# Substitutions in an antibody Fv against a DUF1876 domain

Target, a DUF1876 domain-containing protein from Euzebyales: MAETKTWTAEVVLEETADHTDATVTLRTGDAECTARGAARRNPHDPNVPRIGEELATARALTELSSKLLEESAKILENHVGHPVKLTR

Starting Fv: VH: EVQLQQSGAELVKPGASVKISCKASGYTFTDYGMNWVKQSRGKSLEWIGYINPGSGGTNYNQRFKGKATLTVDKSSSTAYIQLNSLTSEDSAVYYCARQKHGIDSGMDYWGQGTSVTVSS VL: DIVMTQTTSSLSASLGDRVTISCRASQDILRLVNWYQQKPDGTVKLLLYYSFKLYSGVPSRFSGSGSGTDYSLTISNLEPEDIATYYCQQDYSSSLTFGGGTKLEIK

The two are predicted to dock like this:
């Protein structure tokens, strides 16, 4: 009776000398939504790559969340015929 | 109280060199990076470079390679910038600025600035 | 190099006003931007980092926003000590660059 729909997210991490970039792609059926985040390590702090990886990913996911809200608001706008704002 | 005390104003002739000091106090000198920043009269700030006081490792703005040399003396908690082959374009105020600890980098404490005037 | 542009070089406002200073990057810098205040006597202070995070000891009337290439600093309830020049600085690249500055004067 409950119907399941699966969306998948892929996180690609790129390390450079300066920072960690995260790109998250959420596949929502025939469409996808992409967002990016970055974290710059202070050169003097301990070089623990995982810290930058997690922070950049968290920032990318936060941006993705905002884009999904914008998409939801746009869909509702089209149905109700006036601008709307959605919040978390 | 974190303080960065810079050496006094310099009046020099073209072709000379100067060495500006930046004495740090109120924190463990080798735990934080140090930046140097140039400001010509009435103009924006230009980043010159960074030095890690612990290792001595440096990273320079390409525009200042060959012009500036960054060093430290751990025993006196002092950072230095040496400027070579001075021209009138090097006339500016030079700041040292401590790198903020943690990820999201910023320059959280700045010296008072050292004026360098290059005149013929 | 990543170019940081502050198109407004000078700005006048009255005490108590809300002032917004803009900064545009030549590419997406993923909110890795800092804001500095330089007082007329040359004293420089860090105000904000990572676009919106308030540095310790900075009054809450300072706030930041933006994403992508467009960023801003807002000062609410302008006070006399806010007479200064304000600089944005990108921290995305290790070759750090500053905006041209926006000088704030109080009428």
């Amino acid at each position: 009776m409950a119907e399941t729909k699966t969306w998948t997210a892929e996180v690609v991490l790129e390390e450079t000398a300066d920072h960690t970039d995260a790109t998250v792609t959420l596949r929502t059926g025939d469409a996808e939504c992409t967002a990016r985040g970055a974290a710059r390590r202070n050169p003097h702090d301990p070089n623990v790559p995982r810290i930058g990886e997690e922070l950049a990913t968290a920032r990318a996911l936060t941006e993705l969340s905002s884009k999904l809200l914008e998409e939801s608001a746009k869909i509702l706008e089209n149905h109700v015929g006036h601008p709307v704002k959605l919040t978390r | 109280e974190v303080q960065l005390q810079q050496s006094g104003a310099e009046l020099v002739k073209p072709g000379a060199s100067v060495k500006i000091s930046c004495k740090a106090s109120g924190y463990t000198f080798t735990d934080y990076g140090m930046n140097w920043v140039k400001q010509s009269r009435g103009k924006s700030l230009e980043w010159i470079g960074y030095i890690n006081p612990g290792s001595g490792g440096t990273n320079y703005n390409q525009r200042f390679k060959g012009k500036a040399t960054l060093t430290v003396d751990k025993s006196s908690s002092t950072a230095y910038i040496q400027l070579n082959s001075l021209t009138s374009e090097d006339s500016a105020v030079y700041y040292c600025a401590r790198q903020k600890h943690g990820i999201d980098s910023g320059m959280d404490y700045w010296g008072q600035g050292t004026s360098v005037t290059v005149s013929s | 190099d990543i170019v940081m542009t502050q198109t407004t070089s000078s700005l006048s406002a009255s005490l108590g006003d809300r002032v917004t200073i803009s900064c545009r990057a030549s590419q997406d810098i993923l909110r890795l931007v800092n804001w500095y205040q330089q007082k007329p006597d040359g004293t420089v202070k860090l105000l904000l980092y990572y676009s919106f995070k308030l540095y310790s000891g900075v009054p809450s009337r300072f706030s930041g926003s933006g994403s992508g290439t467009d960023y801003s600093l807002t000062i609410s309830n302008l006070e006399p000590e806010d007479i200064a020049t304000y600089y944005c600085q990108q921290d995305y690249s290790s070759s750090l660059t500053f905006g041209g500055g926006t000088k704030l004067e109080i009428k």

The site comprised a loop from R41 to V48, strand residues including H19, D21 and R36 to R40, and helical residues including I51, L55, R59 and E63. Binder residues are marked VH or VL and numbered sequentially along each chain; unmarked residues are the target's.

All structures and binding effects here were predicted, not measured. Each mutant was built on and compared with the reference, the best design so far.

## 1. CDR-H3

With VH G102->T and I103->Y, predicted affinity rose. VH Y103 kept the isoleucine's contacts with I51 and L55 and also reached A39, R40, R41 and G52, suggesting that a broad ring filled this surface better. VH T102 lost glycine's backbone hydrogen bond to D45. The pair became the reference.

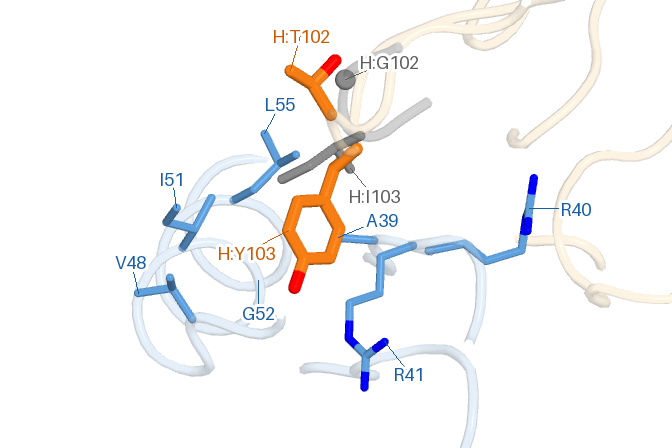
VH I103->Y and G102->T near R40, R41, I51 and L55, with old side chains gray, new ones orange and target residues blue. These views use one predicted model apiece and draw its polar contacts as dashes; the text goes by what most predictions agree on, which may be fewer bonds.

## 2. CDR-H3

Modelled binding after VH T102->M and S105->I was on par with the reference. The methionine lay against P46, V48 and I51, whereas threonine had only grazed R40; position VH 105 made no lasting contact. The added packing brought no net benefit, and neither substitution was kept.

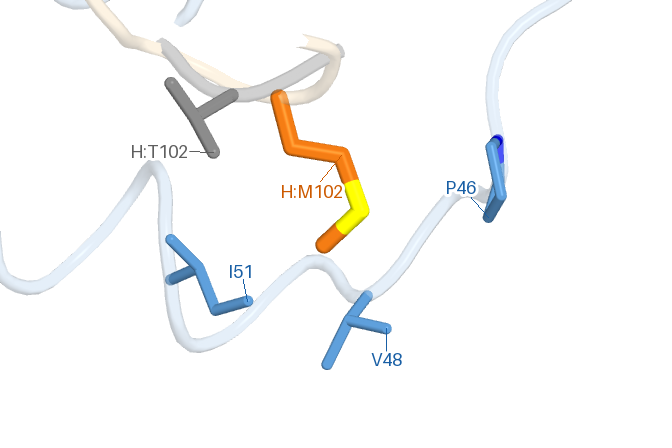
VH T102->M beside P46, V48 and I51.

## 3. CDR-H2 and CDR-H3

VH G57->A with H101->Y left computed binding essentially unchanged. VH A57 settled against H44, while VH Y101 retained histidine's packing on D45 without its hydrogen bond. A small gain may have offset a small loss. The reference stood.

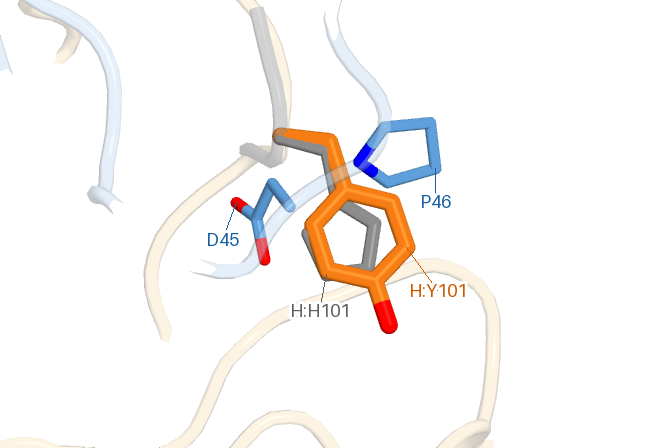
VH H101->Y beside D45 and P46.

## 4. CDR-H2 and CDR-H3

For predicted binding, VH Y50->F with Y103->P was harmful. Lacking a hydroxyl, VH F50 could not hydrogen-bond to D45. The compact VH P103 reached only I51 and L55. Either loss could explain the decline, and both tyrosines stayed.

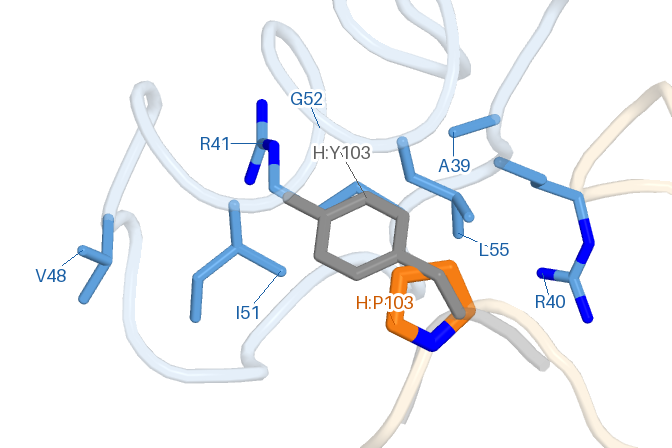
VH Y103->P near R40, R41, I51 and L55.

## 5. CDR-H1, CDR-H2 and CDR-L1

Together, VH D31->N, VH N52->Y and VL L30->I were predicted to improve binding. VH Y52 traded hydrogen bonds to H44 and D45 for packing against D45 and P46. VL I30 added D21 and G37 to leucine's contacts with R36 and A38, while position VH 31 remained out of contact. Broader packing plausibly helped, though no substitution was isolated. All three entered the reference.

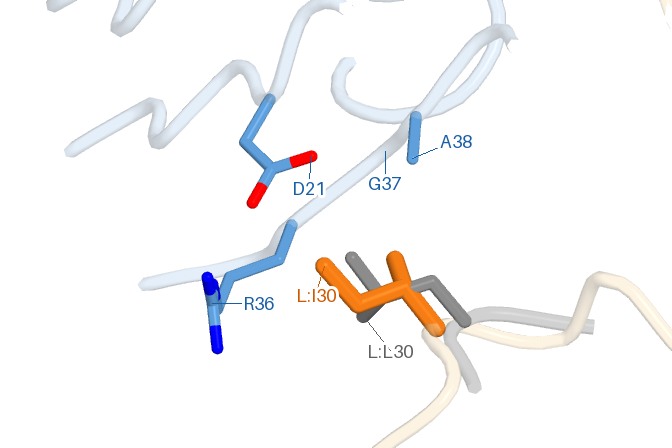
VL L30->I against D21, R36, G37 and A38.

## 6. CDR-H2, CDR-H3 and CDR-L1

The mutant with VH Y50->F, VH Y103->R and VL R31->S was expected to bind far more weakly than the reference. All three positions disengaged, giving up the VH Y50 hydrogen bonds to N42 and D45, the VH Y103 packing and the VL R31 salt bridge to E63. Arginine may also have been unwelcome near R40 and R41. The mutant was discarded.

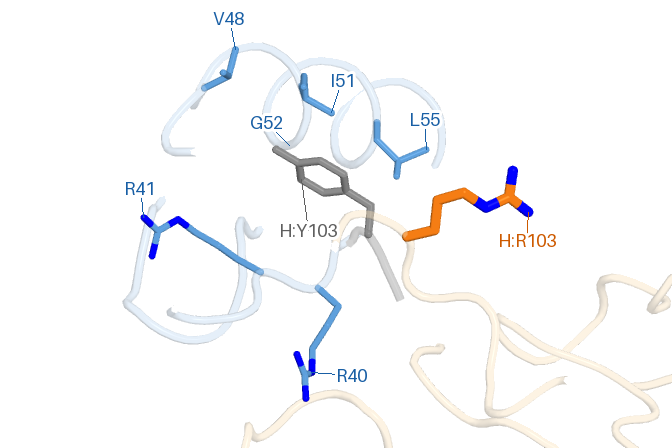
VH Y103->R near R40, R41 and I51.

## 7. CDR-L3

With VL D91->E, Y92->W and L96->M, predicted affinity fell. VL E91 kept its charge but lost the salt bridge to R40, perhaps through its extra length. VL W92 held H19 but lost tyrosine's hydrogen bond and packing with D21. VL M96 made no stable contact. None was retained.

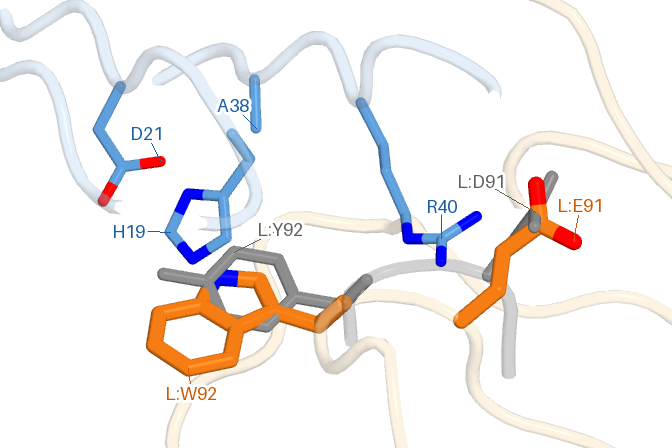
VL Y92->W and D91->E near H19, D21 and R40.

## 8. CDR-H3

Modelled binding after VH T102->M and D108->E was better than that of the reference. Methionine gave up threonine's hydrogen bond to D45 but packed against D45 and P46, while VH Q99 gained a bond to D45. Position VH 108 made no steady contact. Since methionine had brought no net gain in mutant 2, its partner or the altered background probably mattered. Both were carried forward.

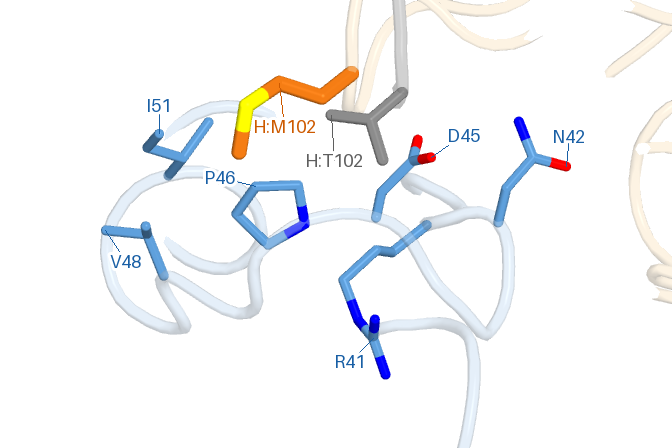
VH T102->M near D45 and P46.

## 9. CDR-H2 and CDR-L2

VH G57->Y with VL Y50->N pushed computed binding downward. VH Y57 reached P43, but the short VL N50 scarcely met R59, against which tyrosine had lain. That loss, or the disappearance of VH Y50 and Y52 contacts with the loop, may have outweighed the gain. The reference stood.

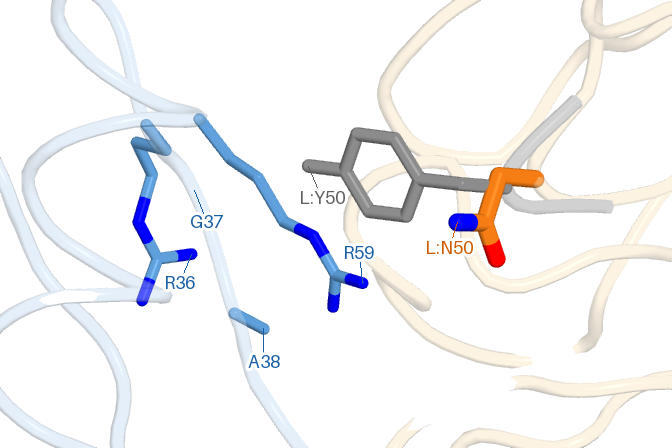
VL Y50->N near A38 and R59.

## 10. CDR-H3 and CDR-L3

VH S105->I with VL L96->Y was detrimental to predicted binding. Both larger side chains pressed against R40, previously only brushed, and the tyrosine hydrogen-bonded to it. However, the VL D91 salt bridge to R40 vanished, suggesting that the new contacts displaced a more valuable one. Neither was kept.

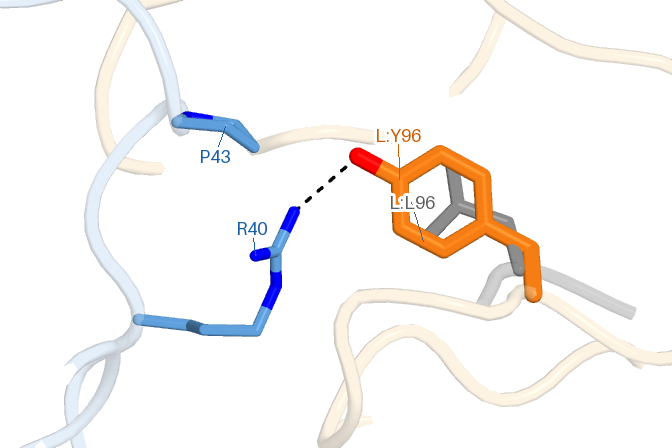
VL L96->Y beside R40 and P43.

## 11. CDR-H1

VH Y32->A with G33->N was predicted to impair binding severely. Neither original residue had a steady target contact. VH N33 gained a hydrogen bond to N42, but VH Y50 lost its bonds to N42 and D45. Crowding or lost support within the Fv could have been responsible. The pair was dropped.

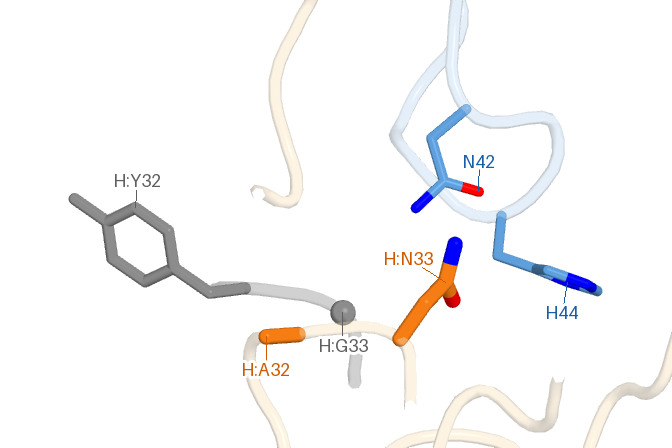
VH G33->N and Y32->A near N42 and H44.

## 12. CDR-H3

For VH M102->G with Y103->L, expected binding was much weaker. Glycine exchanged packing on D45 and P46 for a backbone bond to N42. Leucine touched I51 and L55 but lost R41, G52 and the hydrogen bonds to N47 and the V48 backbone. VH Y50 also lost its hydrogen bonds. The smaller residues apparently held the loop poorly and were rejected.

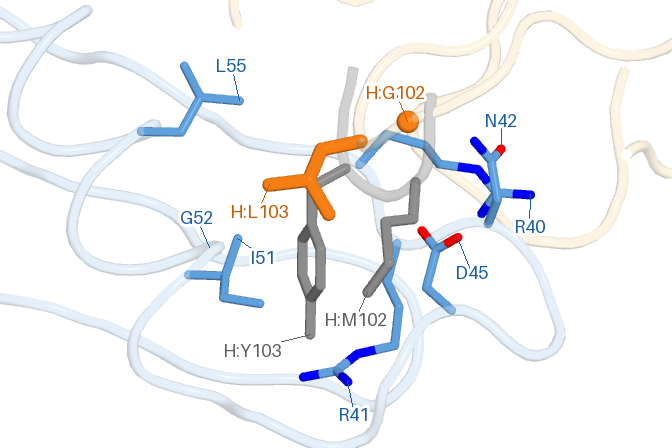
VH Y103->L and M102->G near N42, D45, I51 and L55.

## 13. CDR-H3 and CDR-L1

With VH S105->Y and VL D28->A, predicted affinity stayed level. The tyrosine, far larger than serine, packed along R40 to N42 and hydrogen-bonded to D45 and the N42 backbone. Alanine removed the VL D28 salt bridge to R36. These effects may have cancelled, and the reference remained.

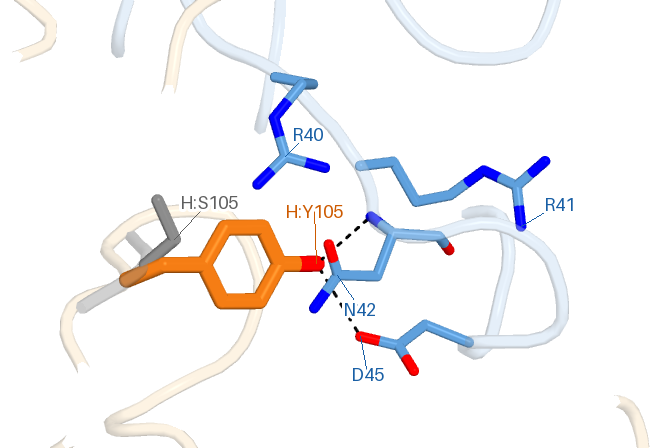
VH S105->Y against R40, R41, N42 and D45.

## 14. CDR-H2 and CDR-L3

Modelled binding after VH S55->L and VL S93->G roughly matched the reference. Both serines had been marginal to the interface. Leucine reached P46 and the glycine backbone bonded to R40, but other contacts with P43, H44 and D45 lapsed, possibly evening the balance. Neither was adopted.

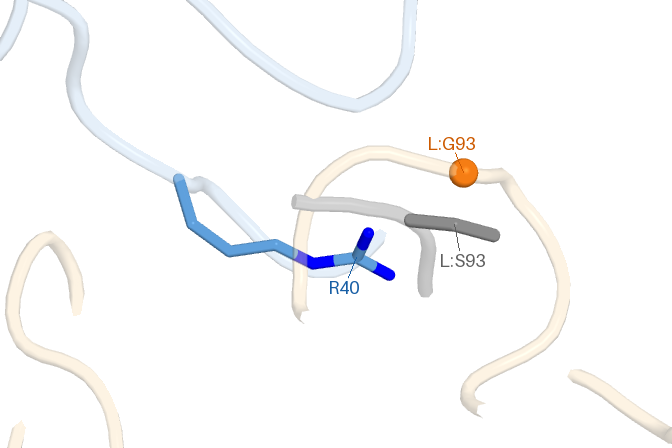
VL S93->G beside R40.

## 15. CDR-L3

VL D91->Q with Y92->T drove computed binding sharply downward. Neutral glutamine lost both the salt bridge and the backbone bond to R40. Threonine, presumably too short, lost the packing on H19 and D21 and the bond to D21. As in mutant 7, the original pair appeared better suited to these strands, and it stayed.

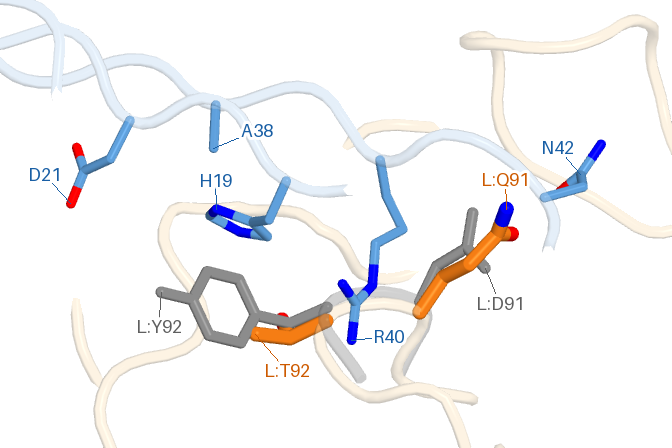
VL Y92->T and D91->Q near H19, D21 and R40.

## 16. CDR-H2 and CDR-H3

For predicted binding, VH Y50->Q with Y103->H was very harmful. Glutamine lost the hold on N42 and D45. Histidine preserved packing on R41, I51 and G52, but bonded to the R40 backbone instead of N47 and V48. VH Y52 also left D45 and P46, so a loosened grip on the loop was a likely cause. The reference stood.

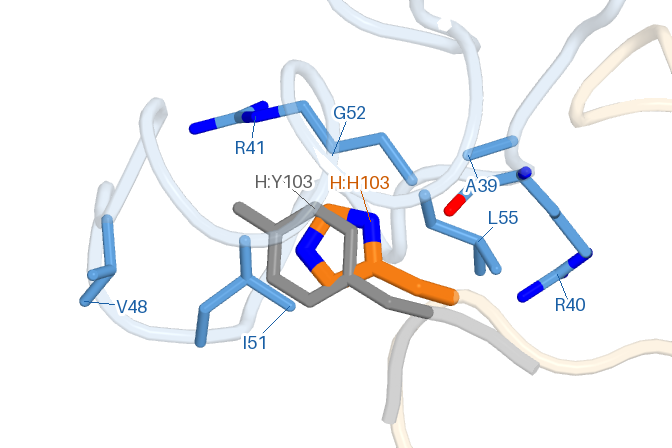
VH Y103->H near R40, R41, V48 and I51.

## The final design

Mutant 8 was the best overall, with a confidently modelled interface and far better predicted binding than the start. It carried VH D31->N, N52->Y, G102->M, I103->Y and D108->E, plus VL L30->I.

Final Fv: VH: EVQLQQSGAELVKPGASVKISCKASGYTFTNYGMNWVKQSRGKSLEWIGYIYPGSGGTNYNQRFKGKATLTVDKSSSTAYIQLNSLTSEDSAVYYCARQKHMYDSGMEYWGQGTSVTVSS VL: DIVMTQTTSSLSASLGDRVTISCRASQDIIRLVNWYQQKPDGTVKLLLYYSFKLYSGVPSRFSGSGSGTDYSLTISNLEPEDIATYYCQQDYSSSLTFGGGTKLEIK

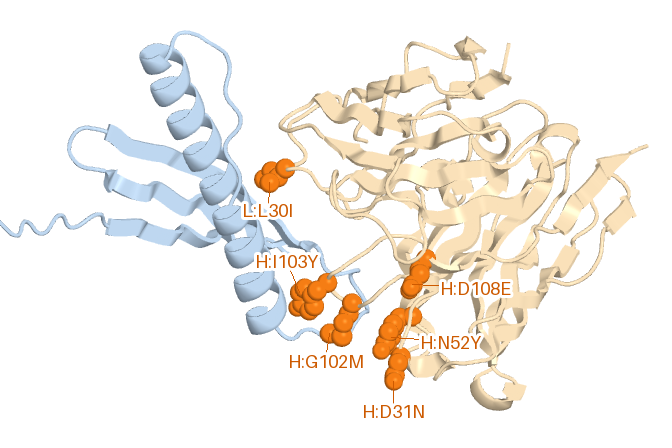
The final complex, with the target pale blue, the binder pale orange and side chains that differ from the start as orange spheres.

## What the target wants

Substitutions were always tested in groups, so individual preferences are inferred. Around the target's loop, the predictions favored large side chains that combined packing with hydrogen bonding: VH Y50 at N42 and D45, and VH Y103 at R41, N47, V48, I51 and G52. VH Y52 and M102 supplied further packing at D45 and P46.

Along the strands and helix, they favored complementary charges, with VL D91 opposite R40, VL R31 opposite E63 and VH D104 opposite R59, though the last was never varied. Packing came from branched VL I30 at R36 to A38, aromatic VL Y50 at R59, and VL Y92, which lay against H19 and hydrogen-bonded to D21.

The predictions argued against replacing the tyrosines at VH 50 and 103 or VL 50 and 92, lengthening or neutralizing VL D91, crowding R40 at the expense of its salt bridge, and disturbing VH Y32 and G33. New contacts offered no predicted advantage in several mutants that lost established ones.